# Side-chain changes in a minibinder for an MmcQ/YjbR family protein

The target is a bacterial DNA-binding protein of the MmcQ/YjbR family.

Target sequence: MSRKGEQVMEQLLAAALKYPGAHEDHPWGETVVKVKGKIFLFLSLLGRSDGGAFFGCSMKLPHSRGSALMLLPFVHPMAYGLGKSGWVSARFKKGDVPPLPLLLQWLDESYRAVAPKKLVATLSPGARSASTSSRRRPR

Starting binder sequence: MTEKEIKELFEKIKEKFPERKLEIEFEEGGEFYVFDKDEGPLASFTDYDEDYIKEKFDKYVKYLEQ

Modelled complex:
């Protein structure tokens, strides 16, 4: 994994930990971020020799899953049970620079899909989709 | 290890923690995942290395027992 790729994953983890009620855990030794006992970010540092075949993350994307799988070559479906729940995996090779702005948008979607509605309600409006209709509109 | 042997180890963990909704899924190319239907994805594996798999399963058992 390149230094840029490592930095992106570290930034994604740091952003996840700023969400209300978020905490880091390592149930199988890999890093997850949970809210109220449910995972909304899974970080995978998979590799045979310290950076092997790929690295990446998995998130729950009930809204973006379909288009992400269709349009993005680094997006892969999760196994049967998780795929039905909207989970996808983003996988990157050594040397790739993951698209942090997109992953941060997905992180927000994943948190909103996983966390209790009470906690989601505490998020600032700016953390939601850019398409919210409460914004002023001419461009 | 073989896929069958991995499934056998996994079933022992499932039996030990029946309240959890643990699942295992194998993909082509020698990858497999362990997840909980309620909690989410827990582990991913890129090959069937016996020592690594047993180490990770042991870590999870210890995690659940704390």
């Amino acid at each position: 994994m390149s230094r840029k790729g490592e930095q992106v994953m570290e930034q994604l983890l740091a952003a996840a930990l700023k969400y209300p009620g978020a905490h880091e855990d390592h149930p199988w030794g890999e890093t997850v971020v949970k809210v109220k006992g449910k995972i909304f970010l899974f970080l995978s540092l998979l590799g045979r020799s310290d950076g092997g075949a790929f690295f990446g993350c998995s998130m729950k994307l009930p809204h973006s899953r379909g288009s992400a799988l269709m349009l993005l070559p680094f997006v892969h479906p999760m196994a049967y049970g998780l795929g039905k729940s909207g989970w996808v995996s983003a996988r990157f090779k050594k040397g790739d620079v993951p698209p942090l702005p997109l992953l941060l948008q997905w992180l927000d979607e994943s948190y909103r899909a996983v966390a209790p509605k009470k906690l989601v309600a505490t998020l600032s409006p700016g953390a939601r989709s850019a398409s919210t209709s409460s914004r002023r509109r001419p461009r | 290890m073989t896929e069958k042997e991995i499934k056998e180890l996994f079933e022992k963990i499932k039996e030990k923690f029946p309240e959890r909704k643990l699942e295992i899924e194998f993909e082509e190319g020698g990858e497999f995942y362990v997840f909980d239907k309620d909690e989410g994805p827990l582990a991913s594996f890129t090959d069937y290395d016996e020592d690594y798999i047993k180490e990770k399963f042991d870590k999870y058992v210890k995690y659940l027992e704390q």

All structures and effects described here are computed predictions, plausible but untested by experiment.

## L42→N, S44→Y and Y63→T

What this variant does to predicted binding, relative to the parent sequence (the best so far, here the starting binder), is reduce it sharply. In the parent, binder L42 rests against target P27 and W28, Y63 lies against target D25 and P27 and hydrogen-bonds to D25, and binder S44 only grazes the surface. The variant yields no reliable complex. Lost nonpolar contact and crowding at position 44 are both possible causes.

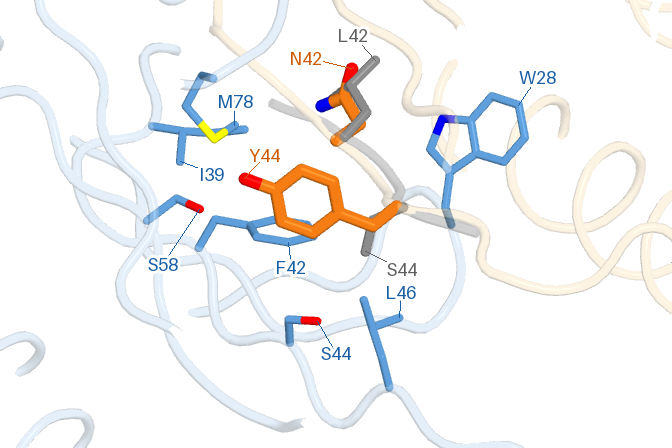
L42→N and S44→Y, laid onto the parent's pose near target W28, I39 and F42, with old side chains in gray, new ones in orange and target residues in blue. Throughout, dashed lines are the polar contacts of just the one model drawn; the text counts only contacts that most of the models share.

## E27→D, Y33→V and F57→W

This variant is predicted to bind about as tightly as the parent. Binder D27 forms a salt bridge with target R91, while V33 gives up the tyrosine's hydrogen bond to R91 and meets target M78. W57 contacts target W28 as phenylalanine does, and binder K56 loses its hydrogen bond to the W28 backbone. Gains and losses may cancel, and the parent stays.

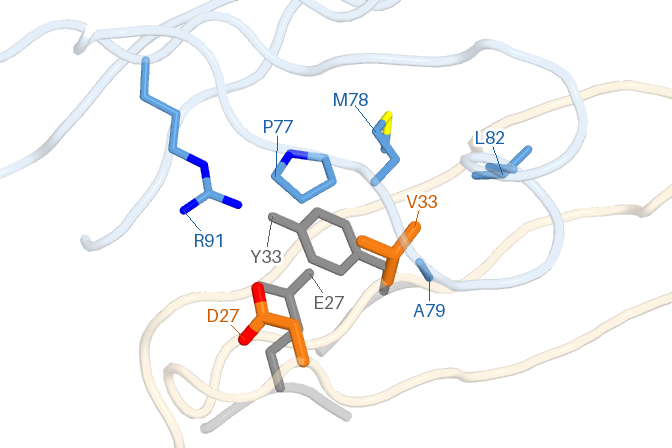
Y33→V and E27→D beside target M78, A79 and R91.

## E39→G

Modeling suggests that, upon E39→G, the binder loses affinity. Binder E39, in the third strand, lies against target K34 and I39, forms a salt bridge with K34 and pairs its backbone with I39. Glycine keeps only the backbone pairing. Nearby, binder D38 loses its backbone hydrogen bond to target K38, and L42 leaves target P27 and W28. Glycine is flexible and a poor strand former, so it probably loosens the whole segment.

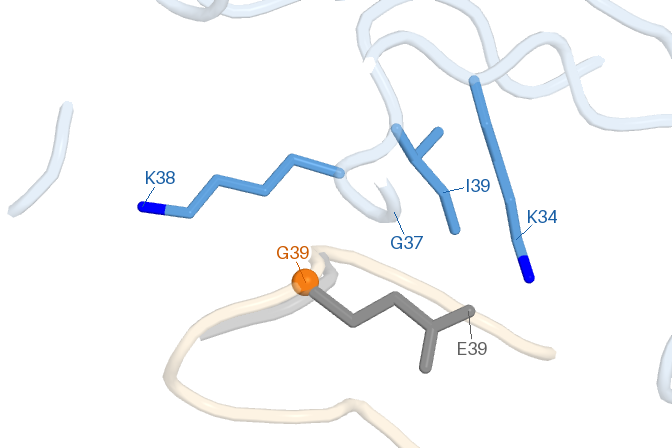
E39→G with target K34, K38 and I39.

## E25→W

What E25→W does to predicted binding is essentially nothing. In the binder's first strand, glutamate and tryptophan both lie against target A79 and Y80. The large ring finds no additional partner, which suggests that extra bulk has little to offer here. E25 is retained.

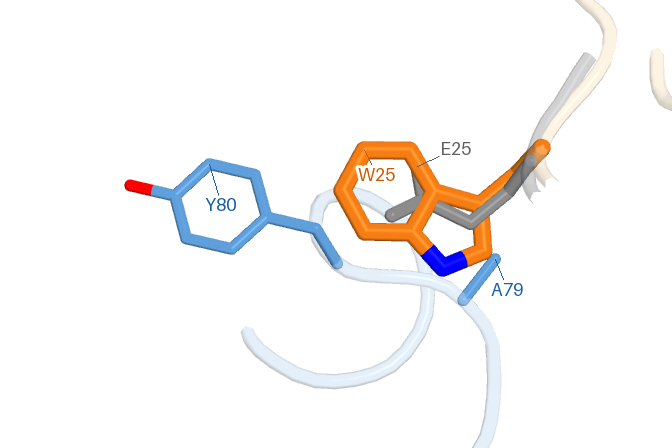
E25→W beside target A79 and Y80.

## V34→Y

The V34→Y variant is expected to bind less tightly than the parent. Valine in the binder's second strand sits against target W28, whereas tyrosine scarcely reaches it. Binder L42 also loses target P27, and Y63 no longer rests against target D25. A compact, branched side chain seems to fit beside W28 better than a long aromatic one.

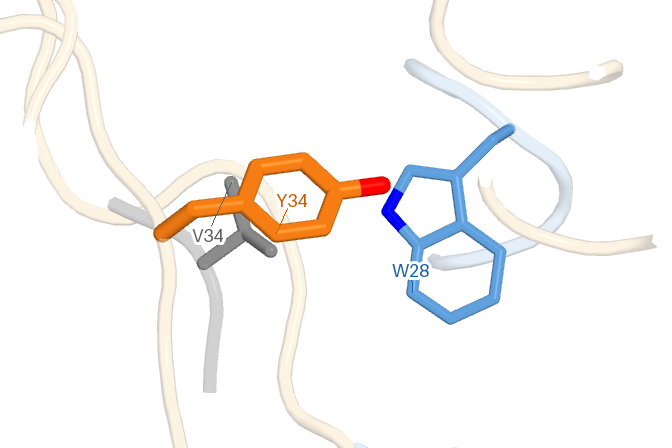
V34→Y next to target W28.

## L42→Y

Upon L42→Y, the modeled binder loses affinity. Tyrosine keeps the leucine's contacts with target P27 and W28 and adds target I39, while binder P41 gains target M78. However, binder E39 no longer nestles against target K34 and I39. The larger ring may make its new contact at that neighbor's expense.

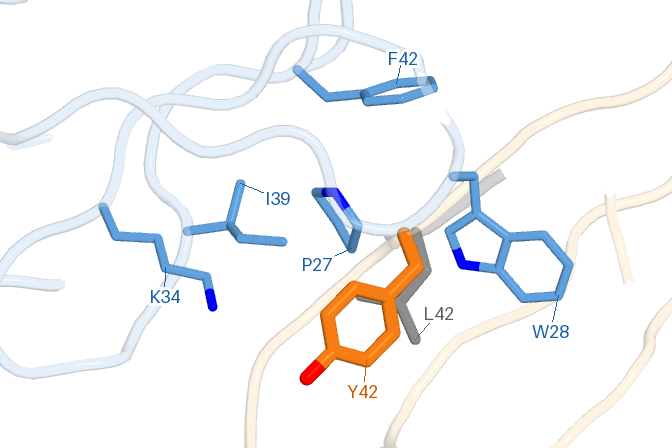
L42→Y among target P27, W28, K34 and I39.

## E27→R, F35→M and L42→R

The predicted effect of these mutations is a large drop in binding. In the parent, binder F35 covers target G81 and L82, L42 meets target P27 and W28, and E27 only skims the surface. The variant has no dependable bound structure. Placing a charged arginine in the nonpolar setting of position 42 is a plausible cause, but the other mutations may contribute.

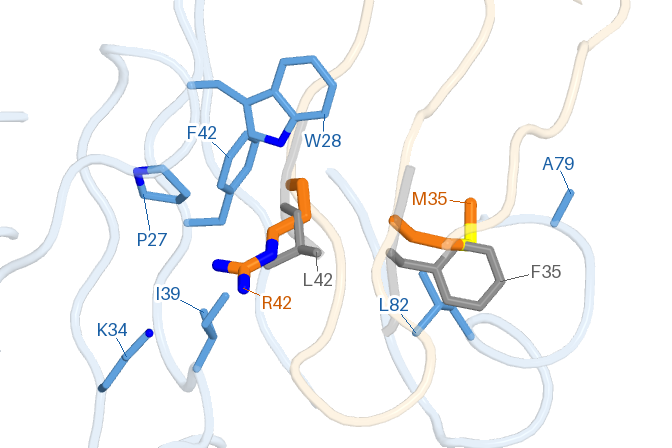
L42→R and F35→M near target P27, W28, A79 and L82.

## E25→A, D38→S and E39→L

This variant is computed to bind about as tightly as the parent, which is kept. Binder A25 touches target Y80 but not A79, and S38 loses the backbone bond to target K38. L39 preserves the pairing with target I39 but not the salt bridge to K34.

Elsewhere, binder Y33 shifts its hydrogen bond from target R91 to the A79 backbone, P41 gains M78, binder S44 makes a backbone bond to target E30, and L42 loses P27. The K34 salt bridge appears dispensable, at least with these compensations.

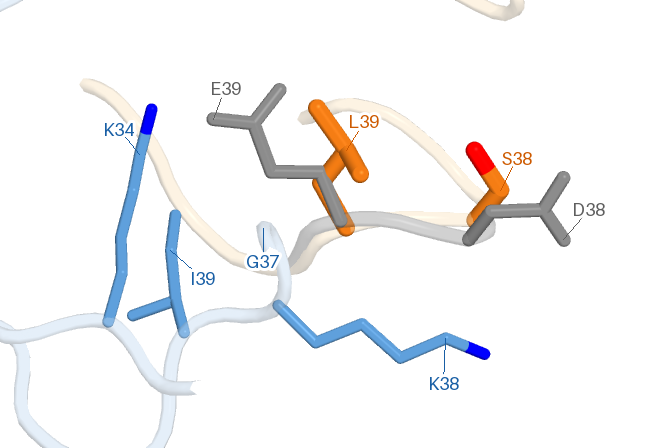
E39→L and D38→S with target K34, K38 and I39.

## E31→R, Y33→I and K56→F

Modeling suggests that these mutations cost the binder affinity. Binder E31 forms a salt bridge with target R91; arginine instead hydrogen-bonds to target S89 and brings a like charge close to R91. I33 trades a hydrogen bond to R91 for contact with target M78. F56 still meets target W28 but lacks the lysine's backbone bond there and its salt bridge to target E30. Charge repulsion is a likely contributor, though it is not tested alone.

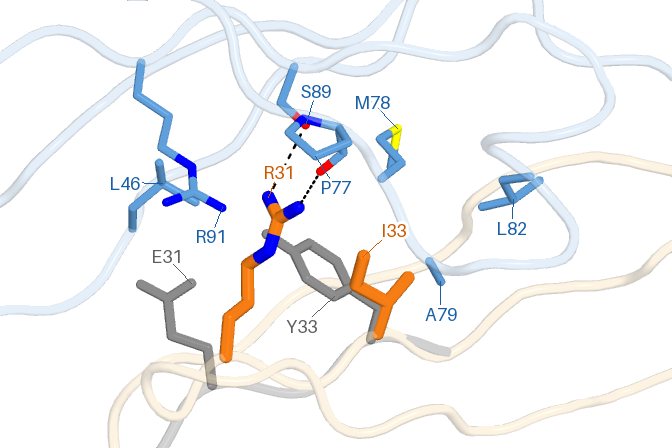
E31→R and Y33→I near target M78, S89 and R91.

## Y33→E

What Y33→E does to predicted binding is improve it. The binder's tyrosine hydrogen-bonds to target R91, whereas glutamate lies along target M78 and A79 and bonds to the A79 backbone. Binder F35 also gains A79, and P41 gains M78. Unlike valine or isoleucine, glutamate combines an aliphatic stem with a hydrogen-bond acceptor, which may seat this loop more closely against the binder. The variant becomes the parent sequence.

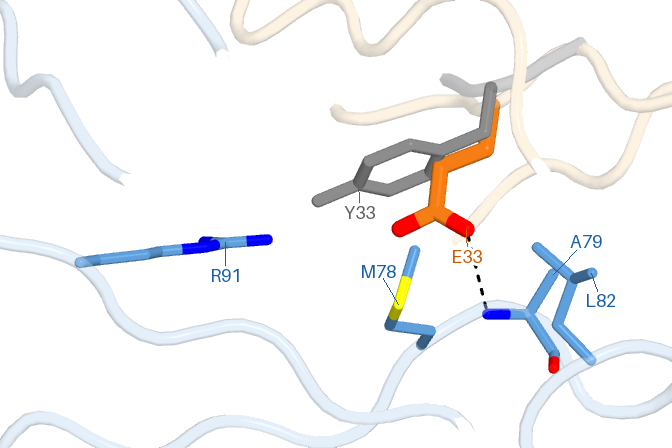
Y33→E with target M78, A79 and R91.

## E27→L

The E27→L variant is predicted to bind more tightly than its new parent. Glutamate in the binder's first strand only brushes target M78 and A79, while leucine settles against A79. A moderate nonpolar side chain probably suits the alanine's methyl group better than a carboxylate does. L27 joins E33 in the parent sequence.

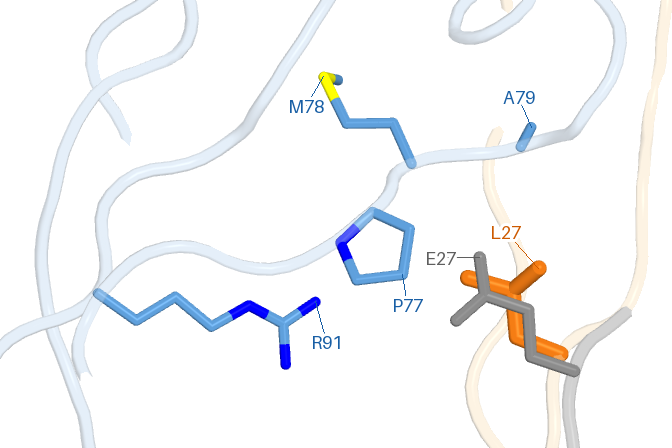
E27→L beside target M78 and A79.

## L27→Y, F35→L and D47→E

In the model, these mutations cost the binder much of its affinity. Binder Y27 replaces nonpolar contact with target A79 by a hydrogen bond to its backbone. L35 keeps target L82 but loses A79 and G81. Binder E33 loses its bond to A79, and E25 loses those it makes in the parent to the backbone of target Y80 and G81.

A new salt bridge from binder E47 to target R48 and a hydrogen bond from Y63 to target K34 do not compensate. The weakened hold on target residues 79 to 81 probably matters most, though no single mutation can be blamed.

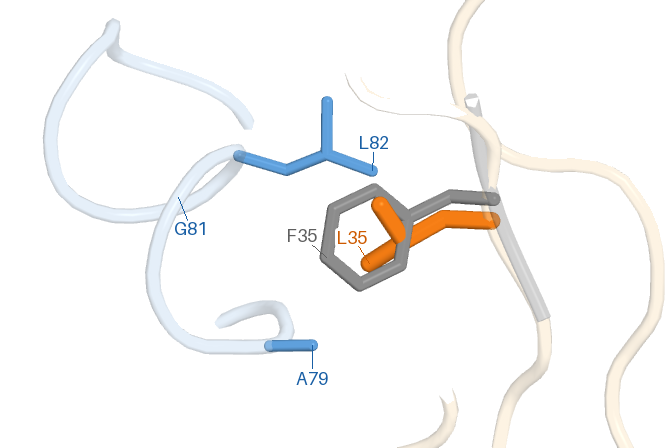
F35→L with target A79, G81 and L82.

## L42→I

The computed effect of L42→I is to reduce binding. Binder residue 42 stays against target W28 and gains a backbone hydrogen bond to it, but loses P27; Y63 gains a bond to target K34. Isoleucine branches closer to the backbone than leucine and may fit this site less well. The contacts alone do not settle the matter, since an earlier variant loses the same P27 contact without a net penalty.

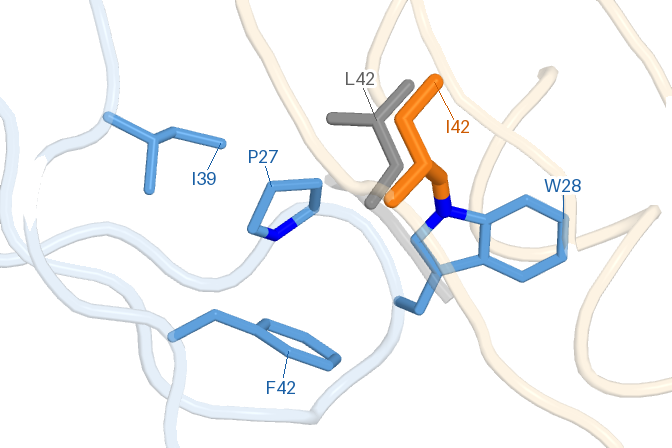
L42→I near target P27 and W28.

## L27→W, D38→N and Y60→Q

This variant is expected to bind far less tightly than the parent. Binder W27 spreads over target P77, M78 and A79, and N38 keeps the backbone bond to target K38. In the binder's second helix, Q60 hydrogen-bonds to target W28 and still touches it, but loses P27. Removing an aromatic ring from the proline and tryptophan may be costly, as may the bulk at position 27, but the contacts do not explain so large a loss.

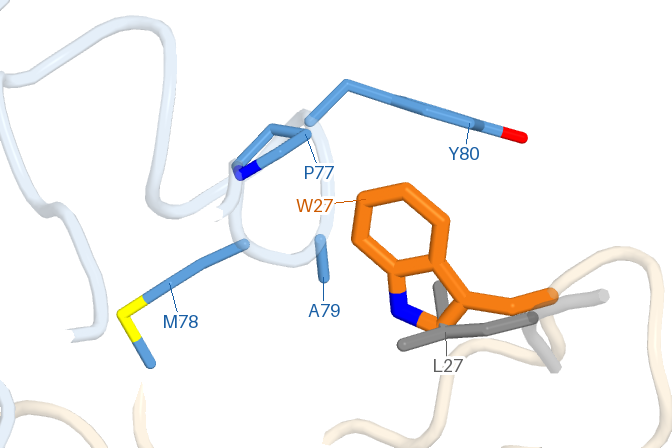
L27→W against target P77, M78 and A79.

## Y52→K

Modeling suggests that, upon Y52→K, the binder retains its affinity. Binder Y52 has no persistent target contact in the parent, and lysine only grazes target R48 and S49. Binder K56 loses its bond to the target W28 backbone, with little apparent cost. Position 52 seems peripheral in this parent, and tyrosine stays.

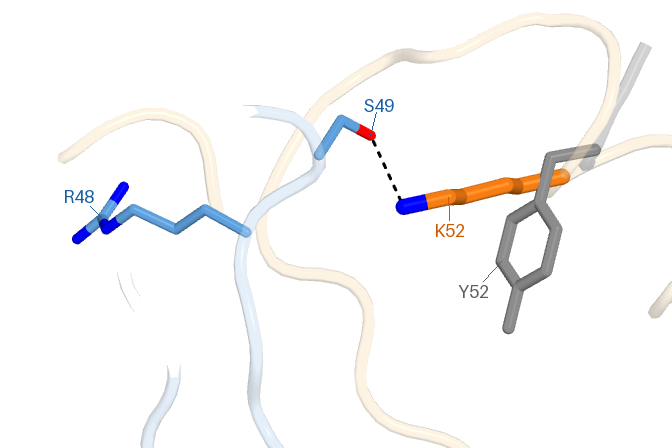
Y52→K near target R48 and S49.

## V34→I, F35→Y and E39→I

What this variant does to predicted binding is improve it. Binder I34 remains against target W28, and Y35 covers target A79, G81 and L82 as phenylalanine does. Binder I39 gives up the salt bridge to target K34 but keeps both backbone pairing and side-chain contact with target I39, while Y63 gains a hydrogen bond to K34. Isoleucine favors strands and may steady the pairing, although the credit cannot be divided among the mutations. All three are carried forward.

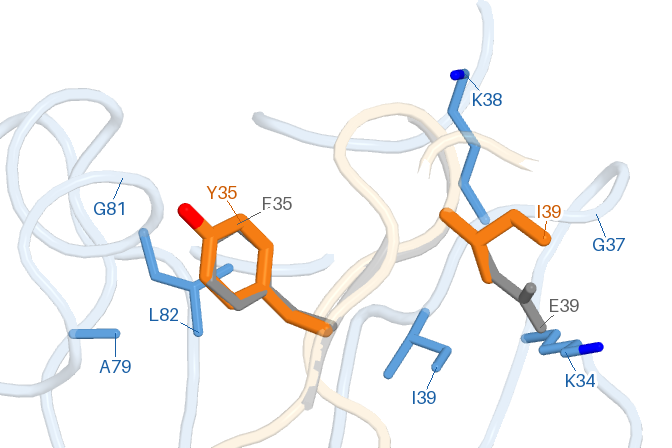
E39→I and F35→Y with target K34, I39, A79, G81 and L82.

## What the target asks of a binder

The best design carries E27→L, Y33→E, V34→I, F35→Y and E39→I. Its modeled interface is confident, and its predicted binding is far better than that of the starting binder.

Final binder sequence: MTEKEIKELFEKIKEKFPERKLEIEFLEGGEFEIYDKDIGPLASFTDYDEDYIKEKFDKYVKYLEQ

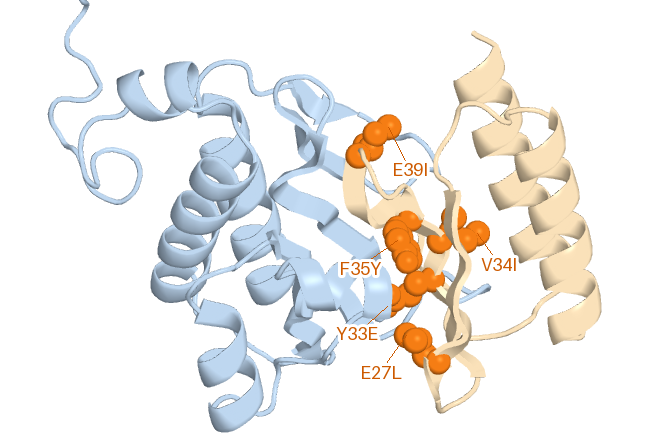
The final complex, with the target in pale blue, the binder in pale orange and the side chains that differ from the start as orange spheres.

The predictions favor a nonpolar enclosure for target W28, built from binder I34, L42, A43, F45, F57 and Y60, with L42, Y60 and Y63 also meeting target P27. Position 42 does best with leucine, and position 34 with a compact, branched residue.

Along target residues 78 to 82, they favor glutamate at binder position 33 to bond with the backbone, an aromatic ring at 35, and retention of E25 and P41. Leucine helps at position 27, although its A79 contact is not evident in the final model. Binder position 39 suits a side chain that supports strand pairing with target I39, and need not be charged, while an acid at 31 complements target R91.

The predictions argue against glycine at binder position 39, tyrosine at 34, and tyrosine or isoleucine at 42. More tentatively, because the evidence comes from combined mutations, they disfavor polar or charged residues at 42, a positive charge facing target R91, large side chains at 27, and loss of the rings at 35, 60 and 63.